# Reading a Binder Against Shikimate Kinase, One Mutation at a Time

The target is shikimate kinase, an enzyme that transfers phosphate from ATP to shikimate; the chain shown may be one domain of it. The binder is a 64-residue helical miniprotein. The structures here are computed, and so are the verdicts on binding: a structure prediction model's score for the interface stands in for any laboratory test.

Target sequence: MSKRYEKIFLIGMPGCGKTTMGKVLAKELKYNFYDMDDYIEEMSGKTIKEIFSKSEEHFRDLETEACKHLNKKRRSVISTGGGVIKRDENIDIIKENSLVVFINRPVEKIIEDVDINSRPLLQGGKERLYNLYNERIYKYKKAADIEIINEGFIRDTIDSIKREVKGKIKE

Starting binder sequence: MSKEEEVFELFFEFFSLWMDGEPPEKIAEVMKKLKKINPKVYDFLKKFLKNNGEKEILEELKKI

In silico complex, binder last:
């Protein structure tokens, strides 16, 4: 019998749709929704910009504290910032009692288009772009319990998440 | 480091920061350097940001 979770953390690179799909997913599961960056602003009383203007390290500390606080929430979907995977501590915290879902927006076509369109300006670099991408994708895949491919169709992606979390979360 | 090499390194630094979801200010600092040494690469990356809906970064670029 598998453990049944009351929390889903959504991870992924910027622009993968974590917040947009997280809101819809939470509504359809009858779960609460939290955006980690919004939560950091509420905790600190400052905007993300104000926090970073003082220190990136201070923002990372607040991000870790937000992970600790949000890990205590029940029946919740949490969308994370792109930097959450920068600290292994954050991953350890969120995996302790949550189902971690990686929303993978395949960027191979974007990387290929950038390489093709940049050639008049710069020579070479396709392999280096893929290396940058693969290093980050590896970290997300290592952190995740579930990987969902977002091909750009929000409804299909949400339905895929719902299918993959079925039987693993408390209803 | 040659200017070509510097532009090449800044180009990939931009994508590293962007893929990591780094603060718009950090990306804008890289863009500021690119704007000075290779405006065509700057314009290319600005268009990339527009095409990807990066409103906050684009707002920071107005300051440089």
């Amino acid at each position: 019998m598998s453990k049944r979770y009351e929390k889903i953390f959504l991870i992924g690179m910027p622009g993968c749709g974590k917040t947009t799909m997280g809101k819809v997913l939470a509504k359809e599961l009858k779960y609460n929704f939290y955006d980690m960056d919004d939560y950091i602003e509420e905790m600190s009383g400052k905007t993300i910009k104000e926090i970073f203007s003082k220190s990136e390290e201070h923002f990372r500390d607040l991000e870790t504290e937000a992970c600790k606080h949000l890990n205590k929430k029940r029946r919740s979907v949490i969308s994370t910032g792109g930097g959450v995977i920068k600290r292994d501590e954050n991953i350890d915290i969120i995996k302790e009692n949550s189902l971690v879902v990686f929303i993978n927006r395949p960027v191979e076509k974007i990387i290929e288009d950038v390489d093709i369109n940049s050639r008049p300006l710069l020579q070479g670099g396709k392999e280096r772009l893929y290396n940058l991408y693969n290093e980050r994708i590896y970290k997300y895949k290592k952190a995740a319990d579930i990987e969902i491919i977002n091909e750009g169709f929000i409804r299909d992606t949400i339905d895929s998440i719902k299918r993959e979390v079925k039987g693993k979360i408390k209803e | 480091m040659s200017k070509e090499e510097e532009v090449f390194e800044l180009f990939f630094e931009f994508f590293s920061l962007w893929m990591d979801g780094e603060p718009p200010e950090k990306i804008a600092e890289v863009m500021k350097k690119l704007k000075k040494i290779n405006p065509k690469v700057y314009d290319f990356l600005k268009k990339f940001l527009k095409n990807n809906g990066e409103k906050e970064i684009l707002e920071e670029l107005k300051k440089i």

The binder covers a surface with two characters. One is greasy: the target's Val114, Leu121, Leu122, Leu129 and Leu132 line a helical patch, with Ile110 at its edge and Met13 on a nearby loop. The other is basic: Lys49, Lys86, Arg128 and Arg136 ring that patch with positive charge.

The starting binder answers both. Its first helix lays Phe8, Phe11, Phe12, Phe15 and Met19 against the greasy patch, while Glu9 pairs with the target's Arg128 and Asp20 with Lys86 and Arg136. Helix 3 adds Val41, Phe44 and Phe48, and on helix 4 Glu60 pairs with Lys49. Each candidate below changes the parent sequence, meaning the best design so far.

## F12I/F15A

The first candidate trims two aromatic residues on helix 1. On this prediction, F12I/F15A would make binding weaker, so the parent sequence stays. Phe12 spans the target's Gly125, Arg128, Leu129 and Leu132; Ile12 keeps only Arg128. Phe15 rests on Val114 and Leu129, whereas Ala15 just grazes Leu129 and Leu132. The likely reason is lost greasy contact, though the pair doesn't show which mutation costs more.

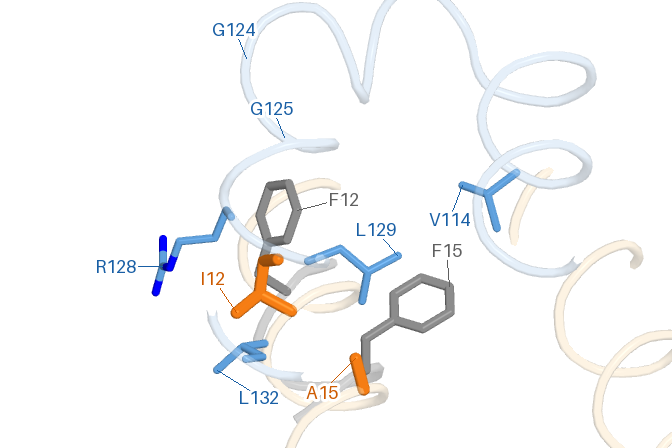
F12I/F15A beside the target's Val114, Gly124, Gly125, Arg128, Leu129 and Leu132, with old side chains in gray, new ones in orange and target residues in blue. Throughout, dashed lines are the polar contacts of just the one model drawn; a bond that most other predictions lack is treated as absent in the text.

## F12R/E22D

This candidate puts a positive charge at position 12 and shortens an acid in the loop after helix 1. The F12R/E22D variant is predicted to lose affinity for the target, and the parent sequence is kept. Arg12 holds on to Leu132 alone. Asp22 keeps a salt bridge with the target's Arg60 but gives up the one with Lys86, and Glu9 loses its bridge to Arg128. A charged side chain probably suits this greasy spot poorly.

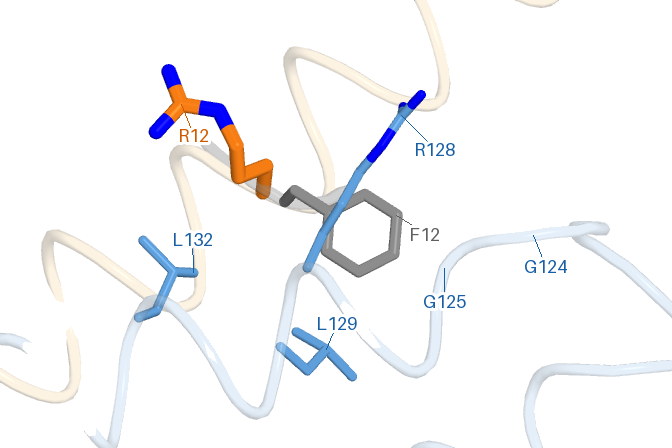
F12R with the target's Gly124, Gly125, Arg128, Leu129 and Leu132.

## F15W/E25Q

Here helix 1 gains a larger aromatic ring, and helix 2 swaps an acid for its neutral counterpart. Looking at F15W/E25Q, the predicted binding verdict is unfavorable; the parent sequence is unchanged. The direct contacts hardly move: Trp15 still meets Val114 and Leu129, and Gln25 still lies against Lys49. Nearby, though, Phe12 loses Leu132. Trp15's extra bulk may disturb its neighbor, but the contacts don't settle the matter.

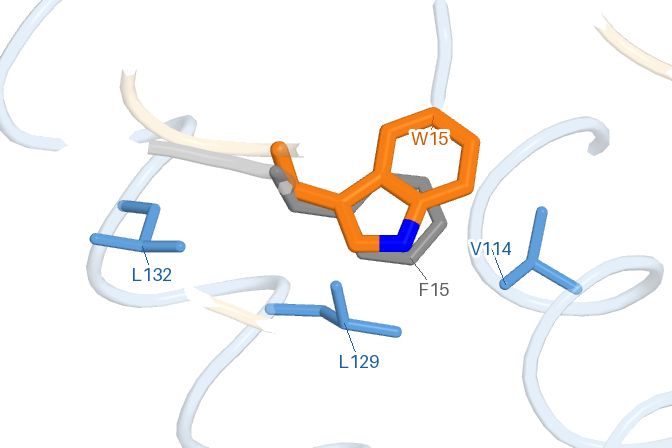
F15W with the target's Val114, Leu129 and Leu132.

## F12E/D20N

Two helix 1 positions change charge: one gains an acid, the other loses one. For the F12E/D20N variant, the interface with the target is predicted to bind far worse, so the parent sequence carries on. The model can't place either new side chain reliably, so there are no new contacts to read. In the parent, Phe12 sits in the greasy patch and Asp20 bridges Lys86 and Arg136. The pair plausibly fails because it puts charge where grease is wanted and removes it where charge is wanted.

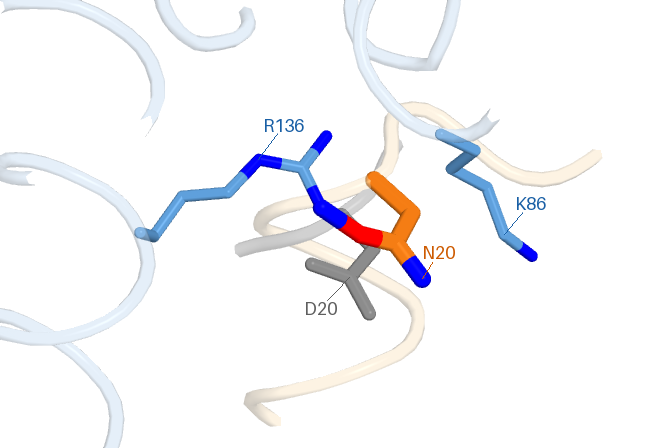
D20N with the target's Lys86 and Arg136.

## F8M/D20A/E60A

This candidate changes one greasy residue and removes two acids, on helices 1 and 4. On this prediction, F8M/D20A/E60A would make binding weaker, and the parent sequence remains. Met8 moves from Gly124 to Leu122. Ala20 loses the bridges to Lys86 and Arg136, leaving a backbone-to-backbone hydrogen bond with Gly83, and Ala60 no longer reaches Lys49. Losing two negative charges beside a basic surface is the likeliest cost, but the three mutations can't be separated.

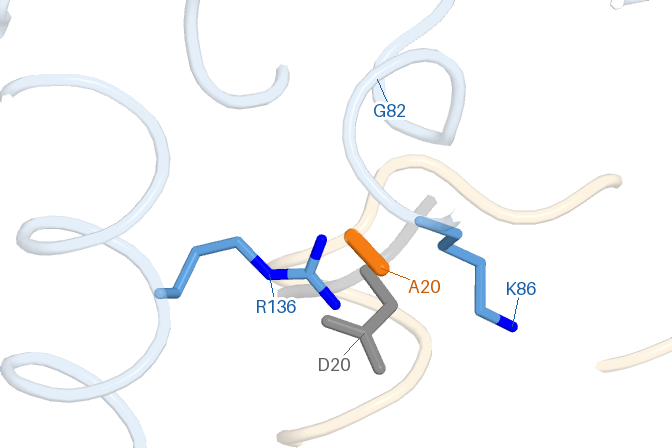
D20A with the target's Gly82, Lys86 and Arg136.

## F11S/F15Q

Two helix 1 phenylalanines become polar. The F11S/F15Q variant is predicted to lose a great deal of affinity for the target, and the parent sequence stands. Phe11 normally covers Val114, Ser118 and Leu122, next to Phe15 on Val114 and Leu129. Neither replacement has a trustworthy position in the model. Small or polar side chains probably can't replace the greasy cover that two aromatic rings provide.

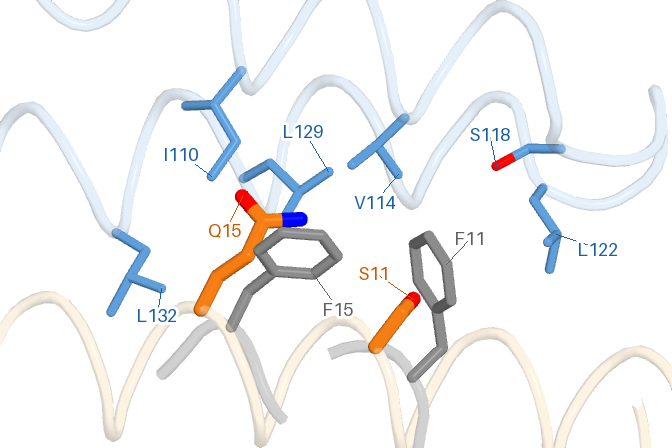
F11S/F15Q with the target's Ile110, Val114, Ser118, Leu122, Leu129 and Leu132.

## F8L/G21Y/M31F

This candidate reshapes a greasy residue on helix 1, gives a loop glycine a large side chain and adds a ring on helix 2. Looking at F8L/G21Y/M31F, the predicted binding verdict is favorable, and this triple mutant becomes the parent sequence. Gly21 only brushes Pro14. Tyr21 lies against the target's Gly12, Met13, Pro14 and Gly82, and its side chain hydrogen-bonds to Lys18 and to the backbone of Gly12 and Met13. Leu8 shifts from Gly124 to Leu121, while residue 31 has no lasting contact before or after. Tyr21's mix of ring and hydroxyl is the most visible gain, though no variant isolates it.

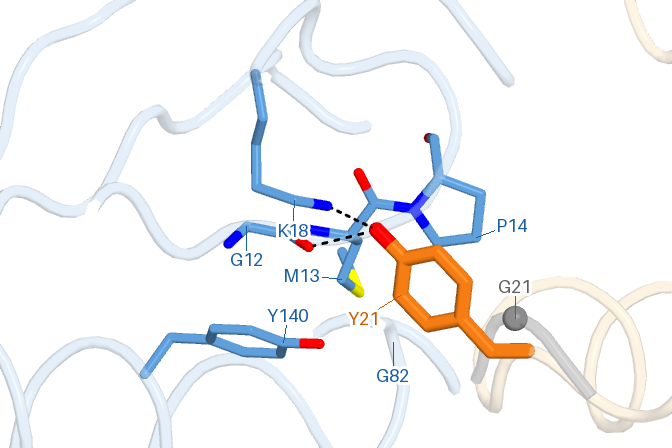
G21Y with the target's Gly12, Met13, Pro14, Lys18, Gly82 and Tyr140.

## W18E/D20L

Toward the end of helix 1, an aromatic residue becomes acidic and an acid becomes greasy. For the W18E/D20L variant, the interface is predicted to bind far worse, and the parent sequence is retained. Trp18 rests on Pro14 and Ile110; Asp20 pairs with Arg136, and its backbone hydrogen-bonds to Lys86. Neither new side chain is placed with confidence. Leu20 cannot offer Arg136 a negative charge, which may explain part of the loss.

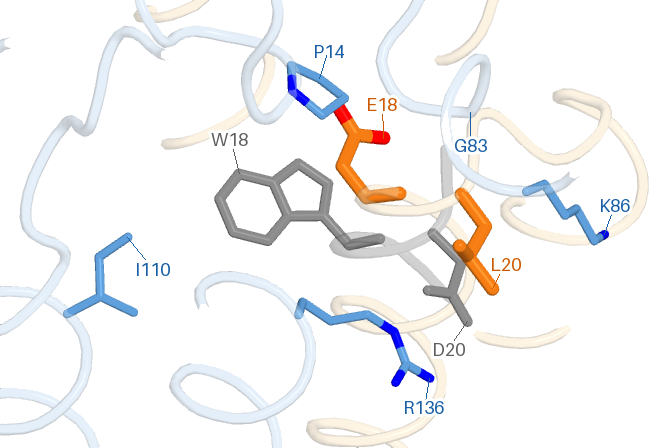
W18E/D20L with the target's Pro14, Gly83, Lys86, Ile110 and Arg136.

## D20Q/Y21I

Two neighbors change here, an acid to a neutral amide and an aromatic to an aliphatic residue. On this prediction, D20Q/Y21I would make binding much weaker; the parent sequence doesn't change. Asp20's bridge to Arg136 and Tyr21's contacts around Met13 and Pro14 are both at stake, and the model gives no dependable position for either replacement. Isoleucine has no hydroxyl with which to keep Tyr21's hydrogen bonds, a plausible reason, but the D20Q share is unknown.

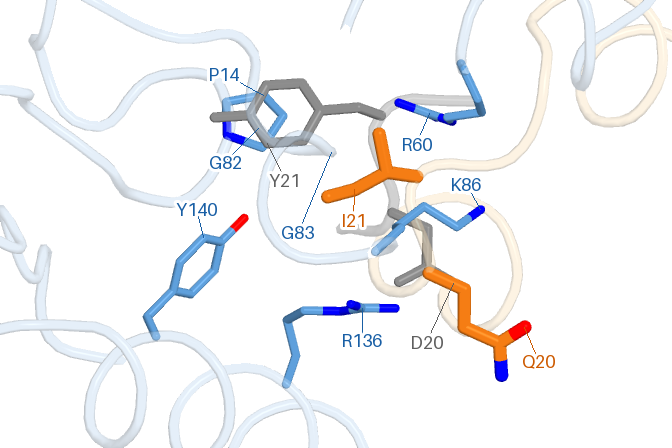
D20Q/Y21I with the target's Pro14, Arg60, Gly82, Gly83, Lys86, Arg136 and Tyr140.

## W18Y/D20N

A smaller aromatic ring replaces Trp18, and Asp20 becomes its neutral amide. The W18Y/D20N variant is predicted to lose much of its affinity for the target, so the parent sequence is kept. Both new side chains are poorly defined in the model. Trp18 had touched Pro14 and Ile110, and Asp20 had paired with Arg136. Asparagine is close to aspartate in size but uncharged, so the missing charge is a reasonable suspect.

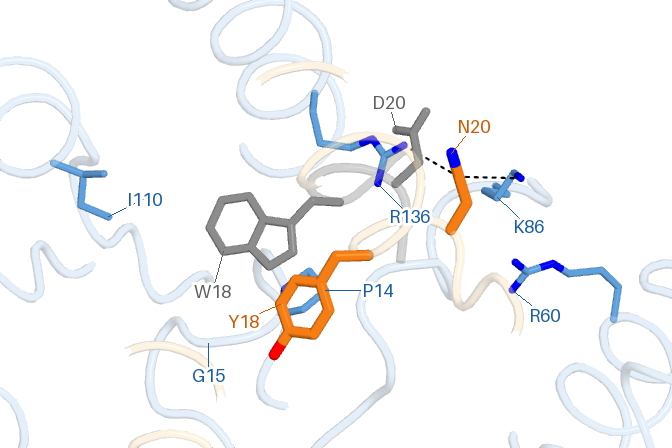
W18Y/D20N with the target's Pro14, Gly15, Arg60, Lys86, Ile110 and Arg136.

## E9Y/D20W/E25W

Three acids, two on helix 1 and one on helix 2, give way to aromatic residues. Looking at E9Y/D20W/E25W, the predicted binding verdict is unfavorable, and the parent sequence holds. Trp20 gains Ile85, Lys86, Arg136 and Lys139 as neighbors and keeps the backbone hydrogen bond to Lys86. But the salt bridges of Glu9 to Arg128, Asp20 to Arg136 and Glu25 to Lys49 all vanish. The new ring contacts probably don't repay that lost charge pairing.

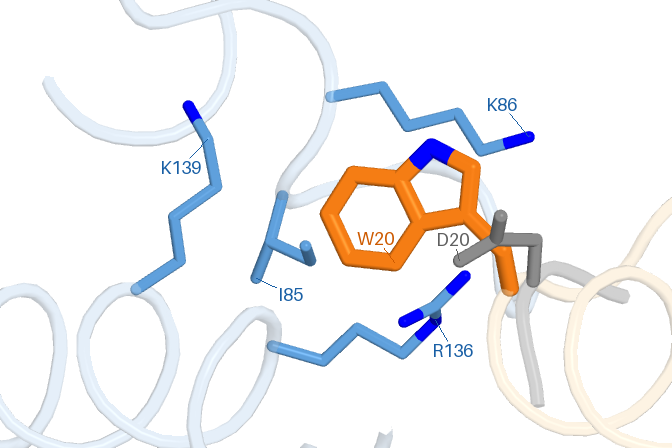
D20W with the target's Ile85, Lys86, Arg136 and Lys139.

## M19F/F44S

Helix 1 gains a ring at position 19, and helix 3 loses one at position 44. For the M19F/F44S variant, the interface with the target is predicted to bind better, and the double mutant becomes the parent sequence. Phe19 keeps Met13, Leu132, Tyr133 and Arg136 and adds Ile110 and Leu129. Ser44 exchanges Asp113 and Val114 for Asp115 and a hydrogen bond to Ser118. A likely reason is that each side chain suits its surroundings, broad and greasy at 19, polar at 44, but the credit can't be divided.

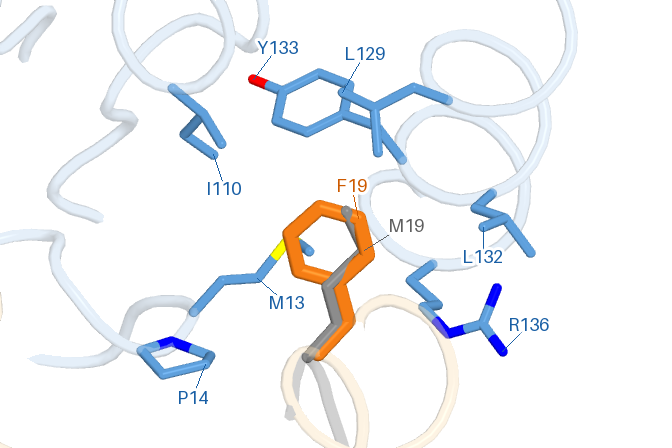
M19F with the target's Met13, Pro14, Ile110, Leu129, Leu132, Tyr133 and Arg136.

## E9D/E25Q

Helix 1 receives a shorter acid, and helix 2 a neutral amide. On this prediction, E9D/E25Q would make binding no different, and the parent sequence is left as it was. Asp9 keeps the salt bridge with Arg128, and residue 25 merely skims Lys49 either way. Glu22 also picks up a bridge to Lys86. Keeping the negative charge at position 9 probably matters more than its exact length.

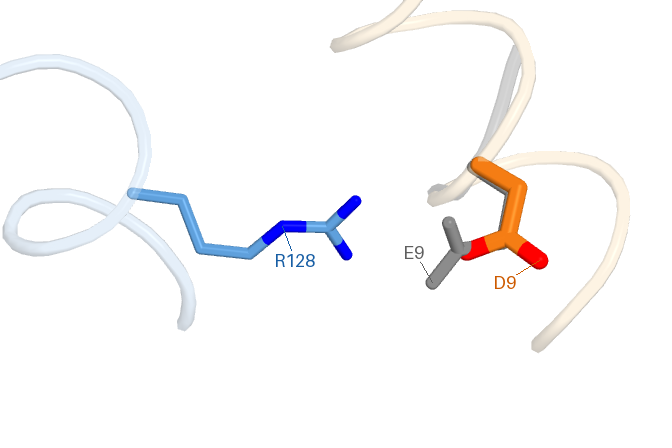
E9D with the target's Arg128.

## F12I/K63F

F12I returns, now paired with the loss of a positive charge on helix 4. The F12I/K63F variant is predicted to gain affinity for the target, and it becomes the parent sequence. Ile12 keeps Gly125, Arg128 and Leu129 but lets go of Leu122 and Leu132. Lys63 had sat near the target's Lys49, and Phe63 makes no lasting contact. Relief from like charges may help, though the contacts alone don't explain the gain.

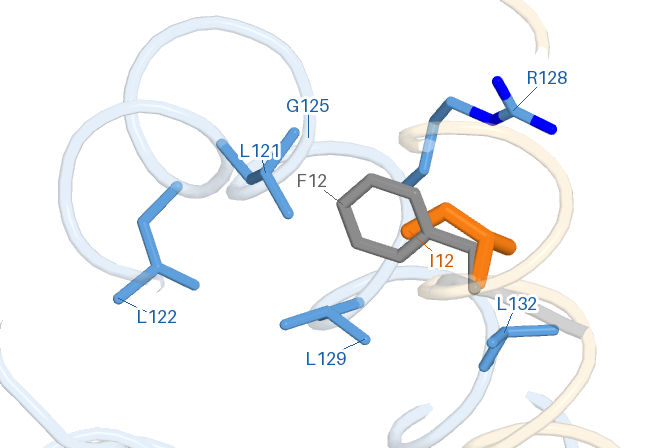
F12I with the target's Leu121, Leu122, Gly125, Arg128, Leu129 and Leu132.

## V7I/E9Y/D20Q

This helix 1 candidate enlarges an aliphatic residue and removes two acids. Looking at V7I/E9Y/D20Q, the predicted binding verdict is unfavorable, so the parent sequence continues. Ile7 still reaches Leu121, but Tyr9 abandons Arg128. Gln20 touches Arg136 without a salt bridge, although its backbone still hydrogen-bonds to Lys86. Ser16 and Phe19 also lose Arg136. The two missing charges are the likely cause.

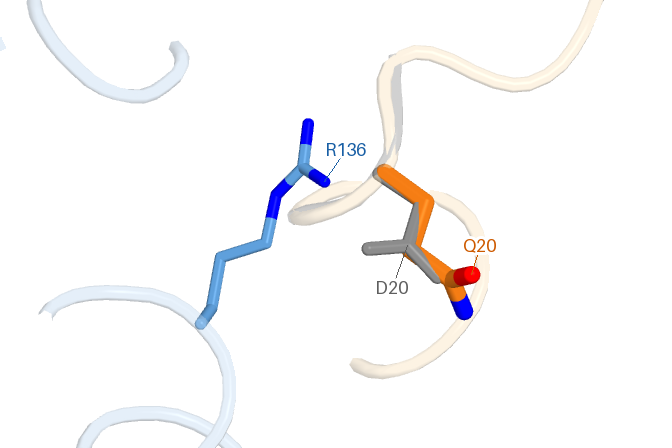
D20Q with the target's Arg136.

## V7Y/D20W

Two aromatic residues enter helix 1, replacing a valine and an aspartate. For the V7Y/D20W variant, the interface is predicted to bind far worse, and the parent sequence is not replaced. Tyr7 keeps Leu121, and Trp20 touches Arg136 while its backbone still bonds to Lys86. Several contacts even appear nearby, including Pro23 against Glu56. What disappears is Asp20's salt bridge with Arg136, a probable contributor, though the contacts don't account for so large a drop.

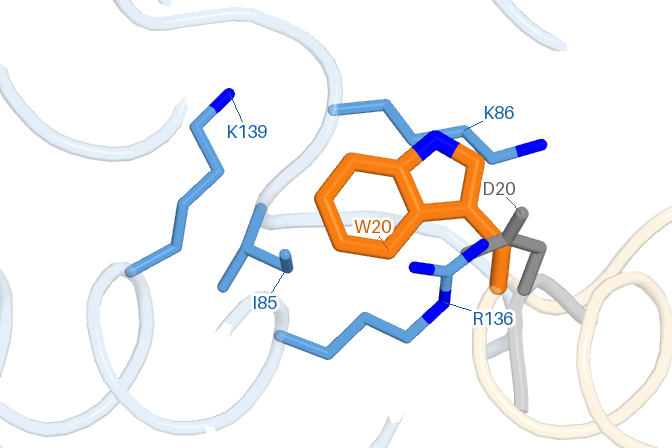
D20W, in the V7Y/D20W candidate, with the target's Ile85, Lys86, Arg136 and Lys139.

## V7Q/F19N

Two greasy helix 1 positions turn polar. On this prediction, V7Q/F19N would make binding much weaker, and the parent sequence persists. Gln7 loses Leu121. Asn19 retains Met13 but gives up Ile110, Leu132, Tyr133 and Arg136. Phe11 and Phe15 find some new neighbors, without rescuing the prediction. Polar amides probably serve this greasy surface poorly.

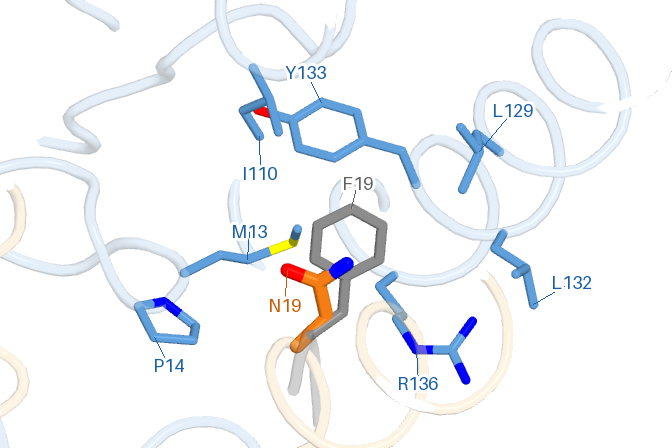
F19N with the target's Met13, Pro14, Ile110, Leu129, Leu132, Tyr133 and Arg136.

## F15Y/E54Q

Helix 1 gains a hydroxyl on an aromatic ring, and a loop acid becomes neutral. The F15Y/E54Q variant is predicted to lose affinity for the target by a wide margin, and the parent sequence stays in place. Tyr15 touches more than Phe15 did, adding Val107, Ile110 and Leu132 to Leu129. Meanwhile Val7 loses Leu121, Phe11 loses Leu122 and Ile12 loses Gly125. Gln54 stays at the margin, near Pro14 and Gly15. A polar hydroxyl in a greasy patch may be the problem, but contact counting alone would mislead here.

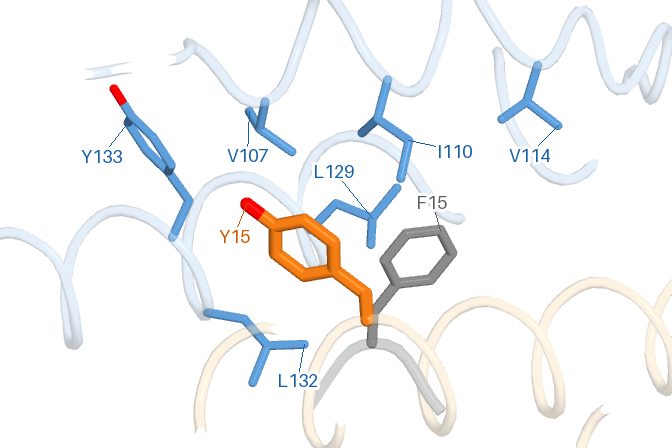
F15Y with the target's Val107, Ile110, Val114, Leu129, Leu132 and Tyr133.

## The final sequence

The best design is the F12I/K63F candidate, which also carries F8L, G21Y, M31F, M19F and F44S. Its predicted binding is far better than the starting binder's.

Final binder sequence: MSKEEEVLELFIEFFSLWFDYEPPEKIAEVFKKLKKINPKVYDSLKKFLKNNGEKEILEELKFI

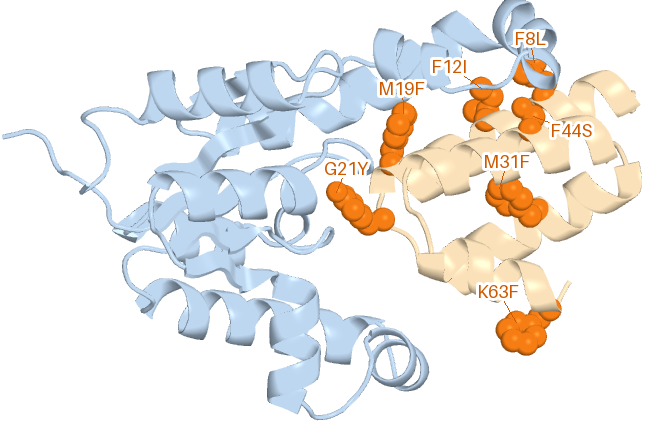
The whole final complex, with the target in pale blue, the binder in pale orange and the side chains that differ from the start as orange spheres.

## What this target wants from a binder

The predictions favor a first helix with a greasy face and acidic flanks. Phe11 and Phe15 belong on the greasy face. All four replacements at 15 (Ala, Trp, Gln and Tyr) fare worse, though always alongside another mutation. Position 12 accepts Ile in an improved design, while candidates with Arg or Glu there do badly. Position 19 favors a broad greasy side chain: Phe appears in a gain, Asn in a large loss. Leu8 and Val7 complete this face, with less certainty.

Negative charge belongs opposite the basic residues. Every candidate that replaces Asp20, whether with Asn, Ala, Leu, Gln or Trp, is predicted to bind worse, and its salt bridge with Arg136 is the common loss. Position 9 tolerates Asp for Glu, but both candidates with Tyr there decline. None of these changes was tried alone.

At the loop around Met13 and Pro14, Tyr21 offers both a ring and hydrogen bonds, and near Ser118 a small polar Ser44 fits an improved design. What to avoid is charge or polar amides in the greasy patch, neutral residues in place of Asp20, and probably extra positive charge near Lys49. New contacts alone are a poor guide: F15Y and D20W both gain neighbors in candidates predicted to bind worse.